# Side-chain replacements in a minibinder for a bacterial ASCH domain-containing protein

The target was an ASCH domain-containing protein from bacteria.

Target sequence: MPAGAPRPQTFQSWAFGHDADVASRLAALVRKGVKTATSGLLWSYEAEQEDTPEVGGYSVITDWEGRPLCIIQTLEVIVRPFHEVGADIAWEEGEGDRSLEYWREVHWEFFAEECAQLGRAPQDDMPVVSERFRLVFDQSPDI

Starting binder sequence: MDKEYLKGLLEIIEYGLEKGDYEEAFEKAKEIFRKYGDKEGLKIVERFMKNAPDLEDEELYEASYQFLAAYLEFKKKQ

A model of the two together, with the target as the first chain:
């Protein structure tokens, strides 16, 4: 047995995005194996008094109504300024044409919305929390 | 709405998690889902039992219980 293996027993239940369509669409990408990373705004974690994802931790991914769809396990957590998020993360997030340019356009808009709710302006150096994960369980493996 | 059905399942889930008696907890959950005609819940439990042939994998068991807990919370809102 390898020494120092992570042993977190934390579980969370949540949906992707800000609405039902995004939540369902992104969960489907995870269940297809296309999406293996997700990014959030550190300021939002701080405002909610939530811890960032823990390596080894599990998340139950739901749709917007709370129906559980699958389970993922966090493999890596990276915090970078928005402008430093690279093409590898953009590809792994699996959205659109999976390009960095598409990722920046979509996530700038997404994070700007969160910034507005916090009374802040979006910035090139706003801290982005990127999480890499693997699919552990899928209720319906045939989509 | 029959809240005793959901309370019973929550108690079984909590007990199995606390005692590590995973197979018994899954079998009891199946009996309750079947009794009350909850086909989706029954399929969830059956999927986890197929995917957890090694009962020594506490992480997989914990994940299955958290998934079921989320399912039951979703059902309460229906």
């Amino acid at each position: 047995m390898p020494a120092g293996a992570p042993r977190p027993q934390t579980f969370q239940s949540w949906a992707f995005g800000h609405d039902a369509d995004v939540a369902s669409r992104l969960a489907a990408l995870v269940r297809k194996g296309v999406k293996t990373a997700t990014s959030g705004l550190l300021w939002s974690y701080e405002a909610e008094q939530e811890d960032t994802p823990e390596v080894g931790g599990y998340s139950v991914i739901t749709d917007w109504e709370g129906r559980p769809l699958c389970i993922i396990q966090t493999l890596e957590v990276i915090v970078r300024p928005f402008h430093e998020v690279g093409a590898d993360i953009a590809w792994e997030e699996g959205e659109g044409d999976r390009s960095l340019e598409y990722w920046r356009e979509v996530h700038w808009e997404f994070f700007a919305e969160e910034c507005a709710q916090l009374g802040r302006a979006p910035q090139d150096d706003m801290p982005v929390v990127s999480e890499r994960f693997r699919l552990v369980f899928d209720q319906s493996p045939d989509i | 709405m029959d809240k005793e059905y959901l309370k019973g399942l929550l108690e079984i889930i909590e007990y199995g998690l606390e005692k590590g008696d995973y197979e018994e907890a899954f079998e009891k959950a199946k009996e309750i889902f079947r009794k009350y005609g909850d086909k989706e819940g029954l399929k969830i439990v059956e999927r986890f039992m197929k995917n957890a042939p090694d009962l020594e994998d506490e992480e997989l068991y914990e994940a299955s219980y958290q998934f079921l807990a989320a399912y039951l919370e979703f059902k309460k809102k229906q």

The structures and binding effects described here, however plausible, were computed rather than measured.

## Trial 1: E59Q, A63G, F67K and Y71F

The binder bearing E59Q, A63G, F67K and Y71F was predicted to fall far short of the starting design, the first reference. All four positions lay in helix 4, where the binder's F67 had rested against target V60, P68, L69, C70, I71, F137 and Q139, and its A63 against target F11 and I71.

The variant could not be placed reliably, so its contacts were unknown. A charged lysine on that largely nonpolar patch was a plausible culprit, though glycine could also have loosened the helix. The starting design stayed.

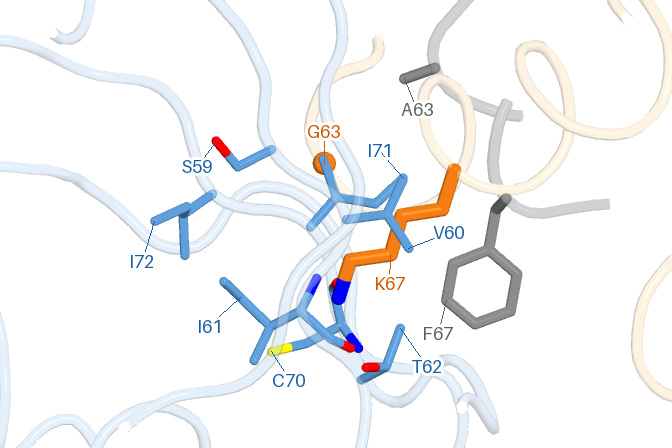
F67K and A63G laid onto the earlier pose near target V60, C70 and I71, with old side chains gray, new ones orange and target residues blue. Here and below, any dashes link polar atoms that lie close in one sampled model; a bond that most other predictions lack is treated as absent in the text.

## Trial 2: E40R, F48Q, E59Q and E62Y

In the model, E40R, F48Q, E59Q and E62Y rendered the binder less sticky toward the target. The binder's E40, in helix 3, had formed a salt bridge with target R67, and arginine put two positive charges together instead.

Elsewhere on the binder, Q48 kept target F137 but lost I71, Q59 gave up a hydrogen bond to target Y58, and Y62 lost touch with target F11. Repulsion probably contributed, but any of these losses could have mattered. None of the replacements was kept.

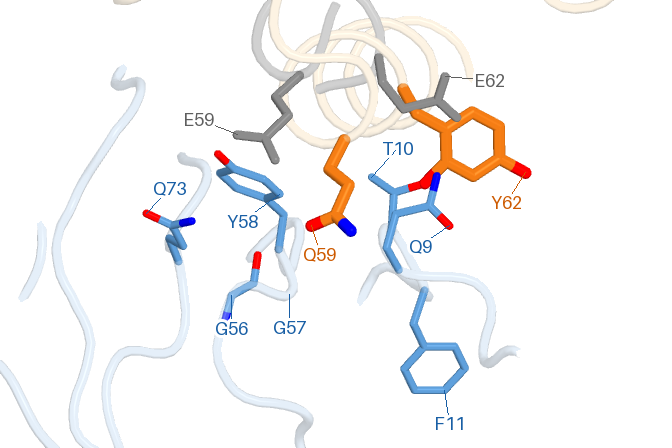
E59Q and E62Y beside target F11 and Y58.

## Trial 3: F48L, N51L, E59G and F74W

Predicted binding improved after F48L, N51L, E59G and F74W. In helix 3, the binder's N51 had only grazed target F137, whereas leucine settled against it. L48 also held that ring, though it no longer reached target I71. In helix 4, W74 covered target E65, G66 and R67, as phenylalanine had.

The binder's G59 lost the hydrogen bond to target Y58, but its loop residue D57 now met that tyrosine. Binder A63 lost target F11. The broader tryptophan ring or the leucine pair may have helped, although neither was tested alone. All four replacements entered the new reference.

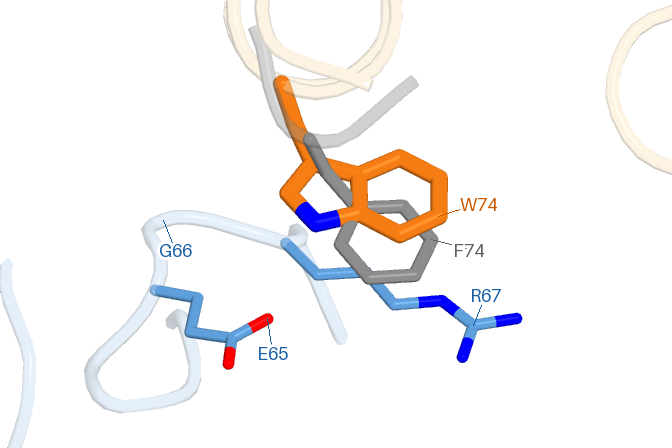
F74W beside target E65, G66 and R67, with the old binder laid onto the new pose.

## Trial 4: D57S and Q66F

Applied to this binder, D57S and Q66F were predicted to be detrimental to binding. The binder's D57 had both leaned on target Y58 and hydrogen-bonded to it, while serine made no lasting contact. In helix 4, F66 simply met target F11, as glutamine had. Losing a carboxylate well placed for the tyrosine seemed the likelier cost, and the reference stood.

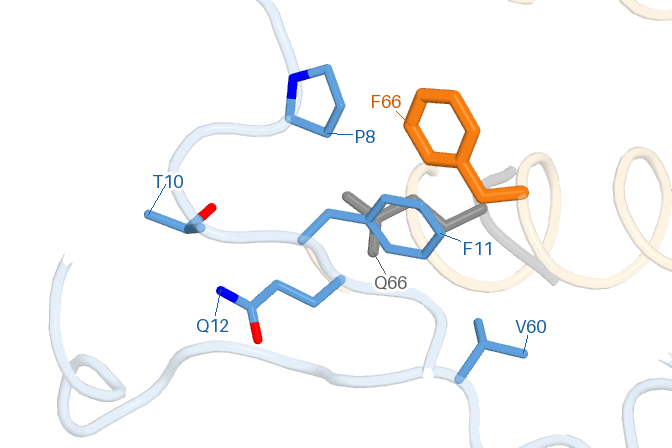
Q66F near target F11, Q12 and V60.

## Trial 5: Q66I and Y71F

Carrying Q66I and Y71F, the binder was essentially unchanged in predicted binding. Its I66 traded target F11 for Q12 and V60, and its F71 lay against target P68 just as tyrosine had. Aromatic rings pack well on proline, and the hydroxyl appeared dispensable. Neither replacement was adopted.

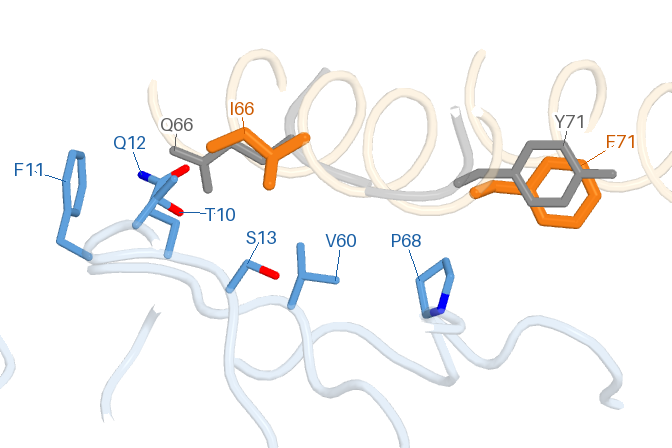
Q66I and Y71F with target F11, Q12, V60 and P68.

## Trial 6: E40Y, F67Y, Y71N and W74R

The binder bearing E40Y, F67Y, Y71N and W74R underperformed the reference by a wide predicted margin. Its Y40 touched target I143 and abandoned the salt bridge with R67, while its R74 brought a positive charge near that same arginine. Binder N71 scarcely reached target P68.

The binder's Y67 kept all of phenylalanine's neighbors, though it added a hydroxyl to a mostly nonpolar site. The pose shifted, and binder R47 lost a hydrogen bond to the backbone of target Q139. Disruption around the target's R67 and P68 could explain much of the drop. The variant was discarded.

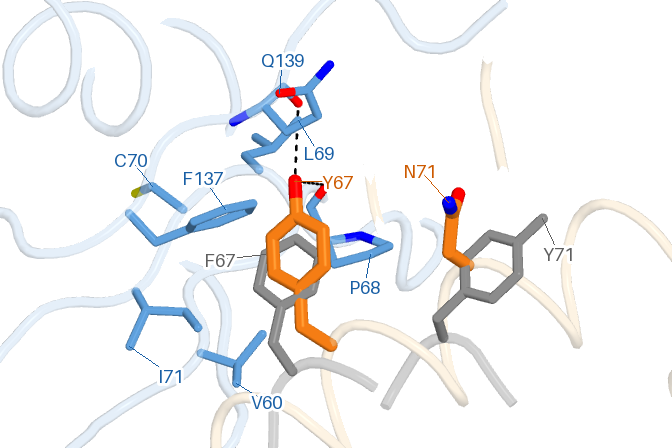
F67Y and Y71N against target V60, P68, I71 and F137.

## Trial 7: L17E and I32V

By prediction, L17E and I32V made the binder stickier toward the target. The positions lay in binder helices 1 and 2, and neither had a steady contact with the target before or after. The contacts therefore did not explain the gain, though an indirect effect on the binder's fold was possible. Both replacements were carried forward in the new reference.

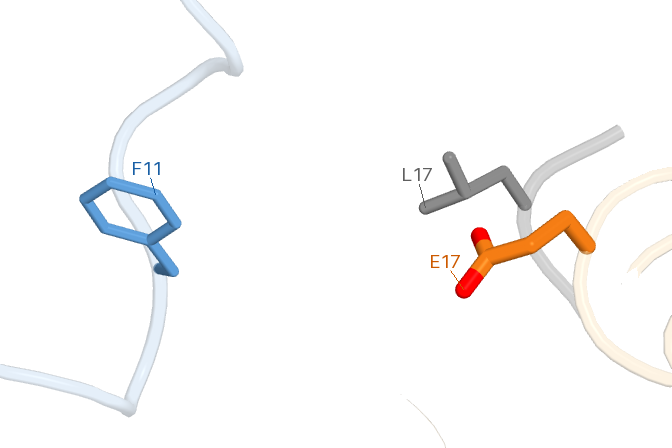
L17E shown with target F11.

## Trial 8: R34K, E62Q, L68I and A70T

Computed binding was reduced after R34K, E62Q, L68I and A70T. Of these binder positions, only 70 in helix 4 engaged the target, and threonine met target P68 as alanine had. No lost contact accounted for the decline. Threonine and isoleucine branch close to the backbone and suit helices less well than alanine and leucine, which may have played a part. The reference was retained.

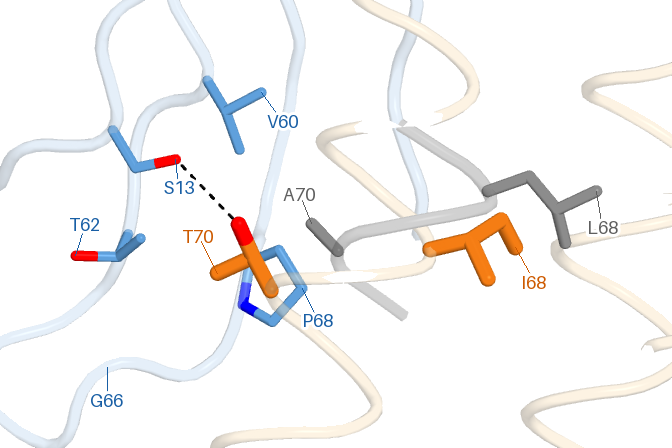
A70T and L68I near target V60, G66 and P68.

## Trial 9: D57E, L60Q, E62L and Q66M

Together, D57E, L60Q, E62L and Q66M were predicted to harm binding. The binder's D57 and its helix 4 residue L60 had both held target Y58, and neither replacement did so. Glutamate kept the charge, so aspartate's shorter reach may have mattered.

The pose shifted, with binder L62 brushing target Q9 and T10, and binder M66 lying against target F11, Q12 and V60. Those additions apparently could not make up for releasing the tyrosine, and the set was dropped.

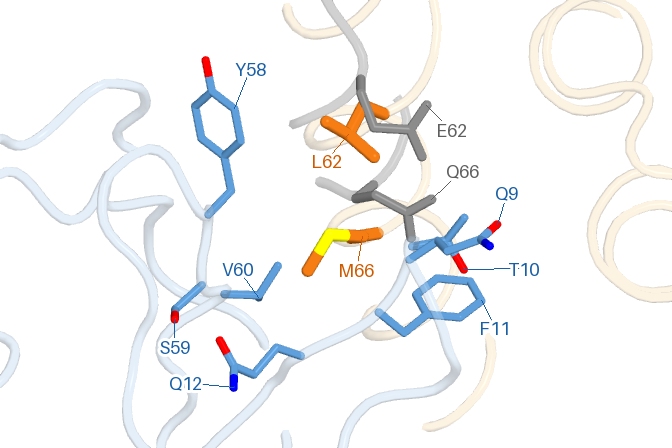
Q66M and E62L near target Q9, T10, F11, Q12 and V60.

## Trial 10: R47K, L60A, E62H and F67M

With R47K, L60A, E62H and F67M, the binder was impaired in predicted binding. Its K47, in helix 3, preserved the contact with target F137 and the hydrogen bond to the D138 backbone, and added one to the Q139 backbone. Binder H62 gained a hydrogen bond to target Q12.

However, binder M67 no longer reached target L69 or C70, and A60 offered target Y58 less surface than leucine had. Thinner nonpolar packing probably outweighed the new hydrogen bonds. The reference remained.

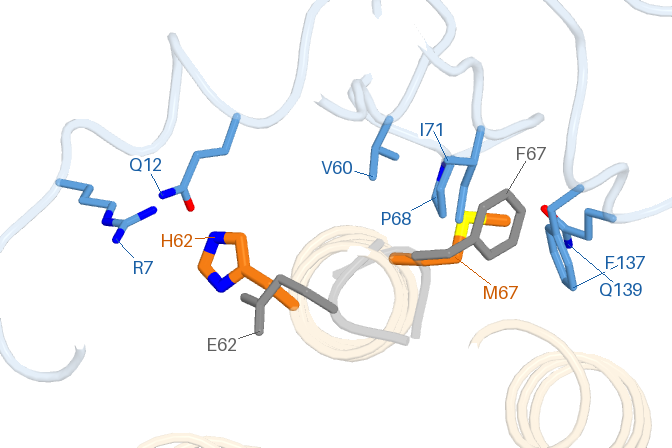
F67M and E62H with target Q12, V60, P68, I71 and F137.

## Trial 11: L51S and A63K

The binder bearing L51S and A63K was predicted to perform far below the reference. Its S51 retained only a glancing contact with target F137. Its A63 had sat against target Y58 and I71, and lysine extended to S59 and V60 as well, hydrogen-bonding to the Y58 backbone.

More contacts did not mean a better fit. A long, charged side chain may have been costly in a space suited to alanine, though the serine could have shared the blame. Both were set aside.

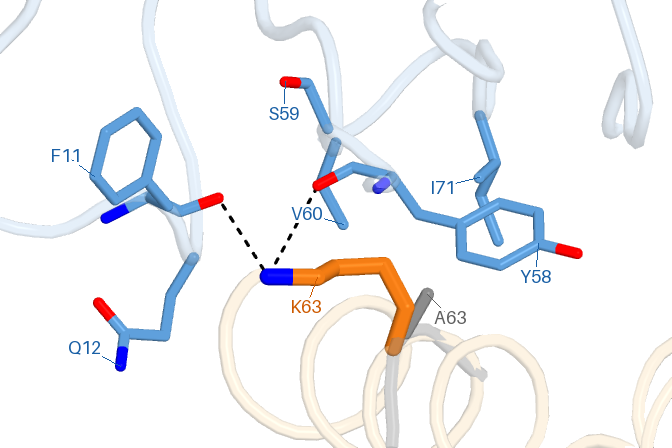
A63K among target Y58, S59, V60 and I71.

## Trial 12: E62Q and Q66N

As modelled, E62Q and Q66N left the binder about as sticky as before. Binder position 62 stayed clear of the target, while N66 met target F11 where glutamine had only skimmed Q12 and V60. The result suggested that E62Q had not driven the decline in trial 8. The reference did not change.

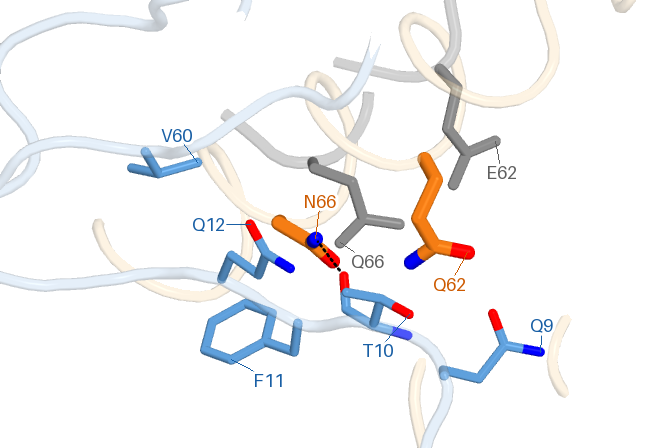
Q66N and E62Q near target F11, Q12 and V60.

## Trial 13: D57P and A70V

Expected binding fell after D57P and A70V. Proline in the binder's loop lost the hold on target Y58, as serine and glutamate had. Binder V70 added target V60 to its contact with P68, but binder A63 came away from target I71. The missing aspartate could explain the drop, as could a branched side chain nudging helix 4. Neither replacement was kept.

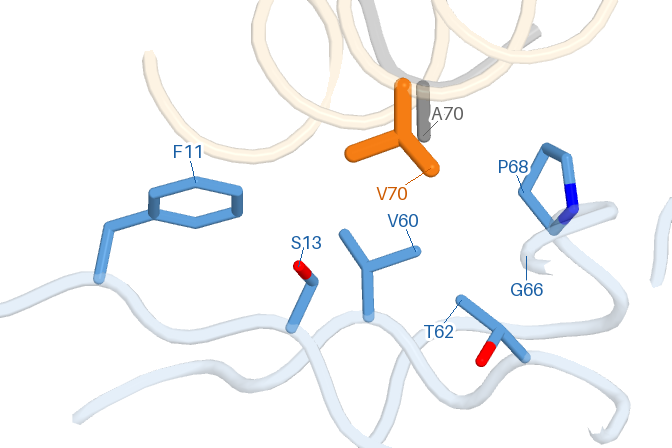
A70V near target V60 and P68.

## Trial 14: E24K and Q66N

For this binder, E24K and Q66N were predicted to be neutral. Position 24, in helix 2, made no steady target contact with either charge, and binder N66 again met target F11. The binder's E40 and K43 picked up target I143 without evident benefit, so the reference stayed.

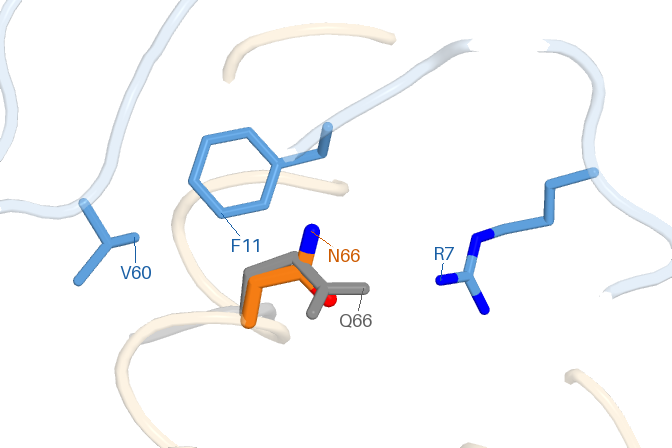
Q66N with target R7, F11 and V60, with the old binder laid onto the new pose.

## Trial 15: K43T and E62T

Carrying K43T and E62T, the binder roughly matched the reference in computed binding. Neither position, in helices 3 and 4 respectively, engaged the target steadily before or after, which probably explained the tolerance. The replacements were not adopted.

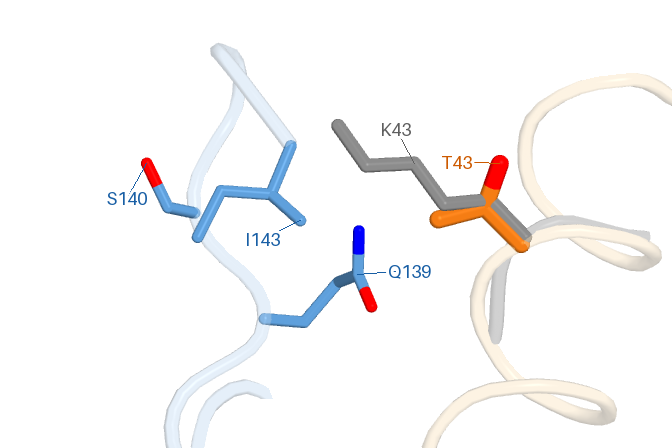
K43T near target Q139, S140 and I143.

## Trial 16: D2K, K43E, L51N and L55E

The binder bearing D2K, K43E, L51N and L55E was predicted to perform like the reference. Only position 51 touched the target, where the restored asparagine lay against target F137 and hydrogen-bonded to the V136 backbone. Leucine was thus apparently not essential there, which cautioned against crediting it with the gain in trial 3. The reference was kept.

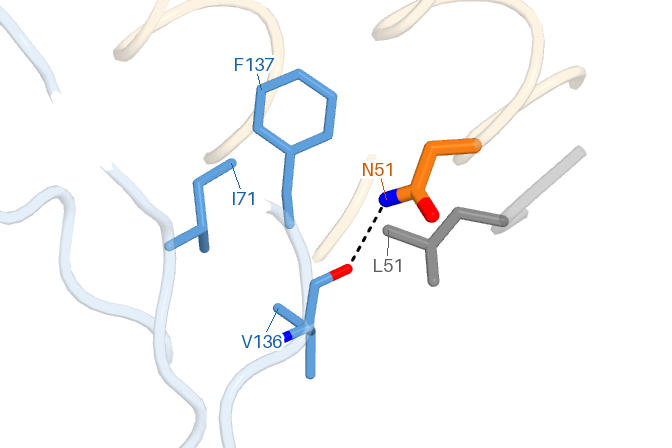
L51N beside target I71, V136 and F137.

## The final design

The best design came from trial 7 and carried L17E, I32V, F48L, N51L, E59G and F74W. It was predicted to bind far better than the starting design, with a confidently modelled interface.

Final binder sequence: MDKEYLKGLLEIIEYGEEKGDYEEAFEKAKEVFRKYGDKEGLKIVERLMKLAPDLEDEGLYEASYQFLAAYLEWKKKQ

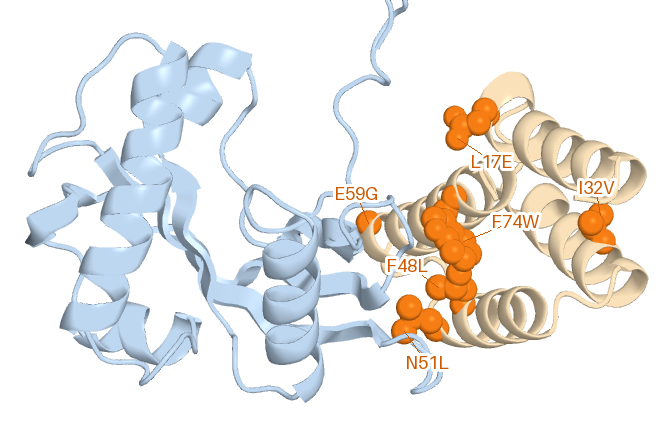
The whole final complex, with the target pale blue, the binder pale orange and side chains that differ from the start as orange spheres.

## What the target wanted

Because replacements always came in groups, these preferences were inferences. The predictions favored phenylalanine at binder position 67, covering the target patch around V60, P68, I71 and F137, with small alanines at 63 and 70. They also favored aromatic rings at binder 71, against target P68, and at 74, against the target's E65 to R67 loop.

On one flank, the preferred designs paired binder E40 with target R67. On the other, they held target Y58 with binder D57 and L60. Along helix 3, binder I44 met target Q139, R47 hydrogen-bonded to the target backbone, and L48 and L51 covered target F137, although asparagine also served at 51.

Binder positions 43, 62 and 66 tolerated several side chains without predicted gain. The predictions argued against positive charge near target R67, lysine at binder 63 or 67, branched residues at binder 70, and any loss of the hold on target Y58.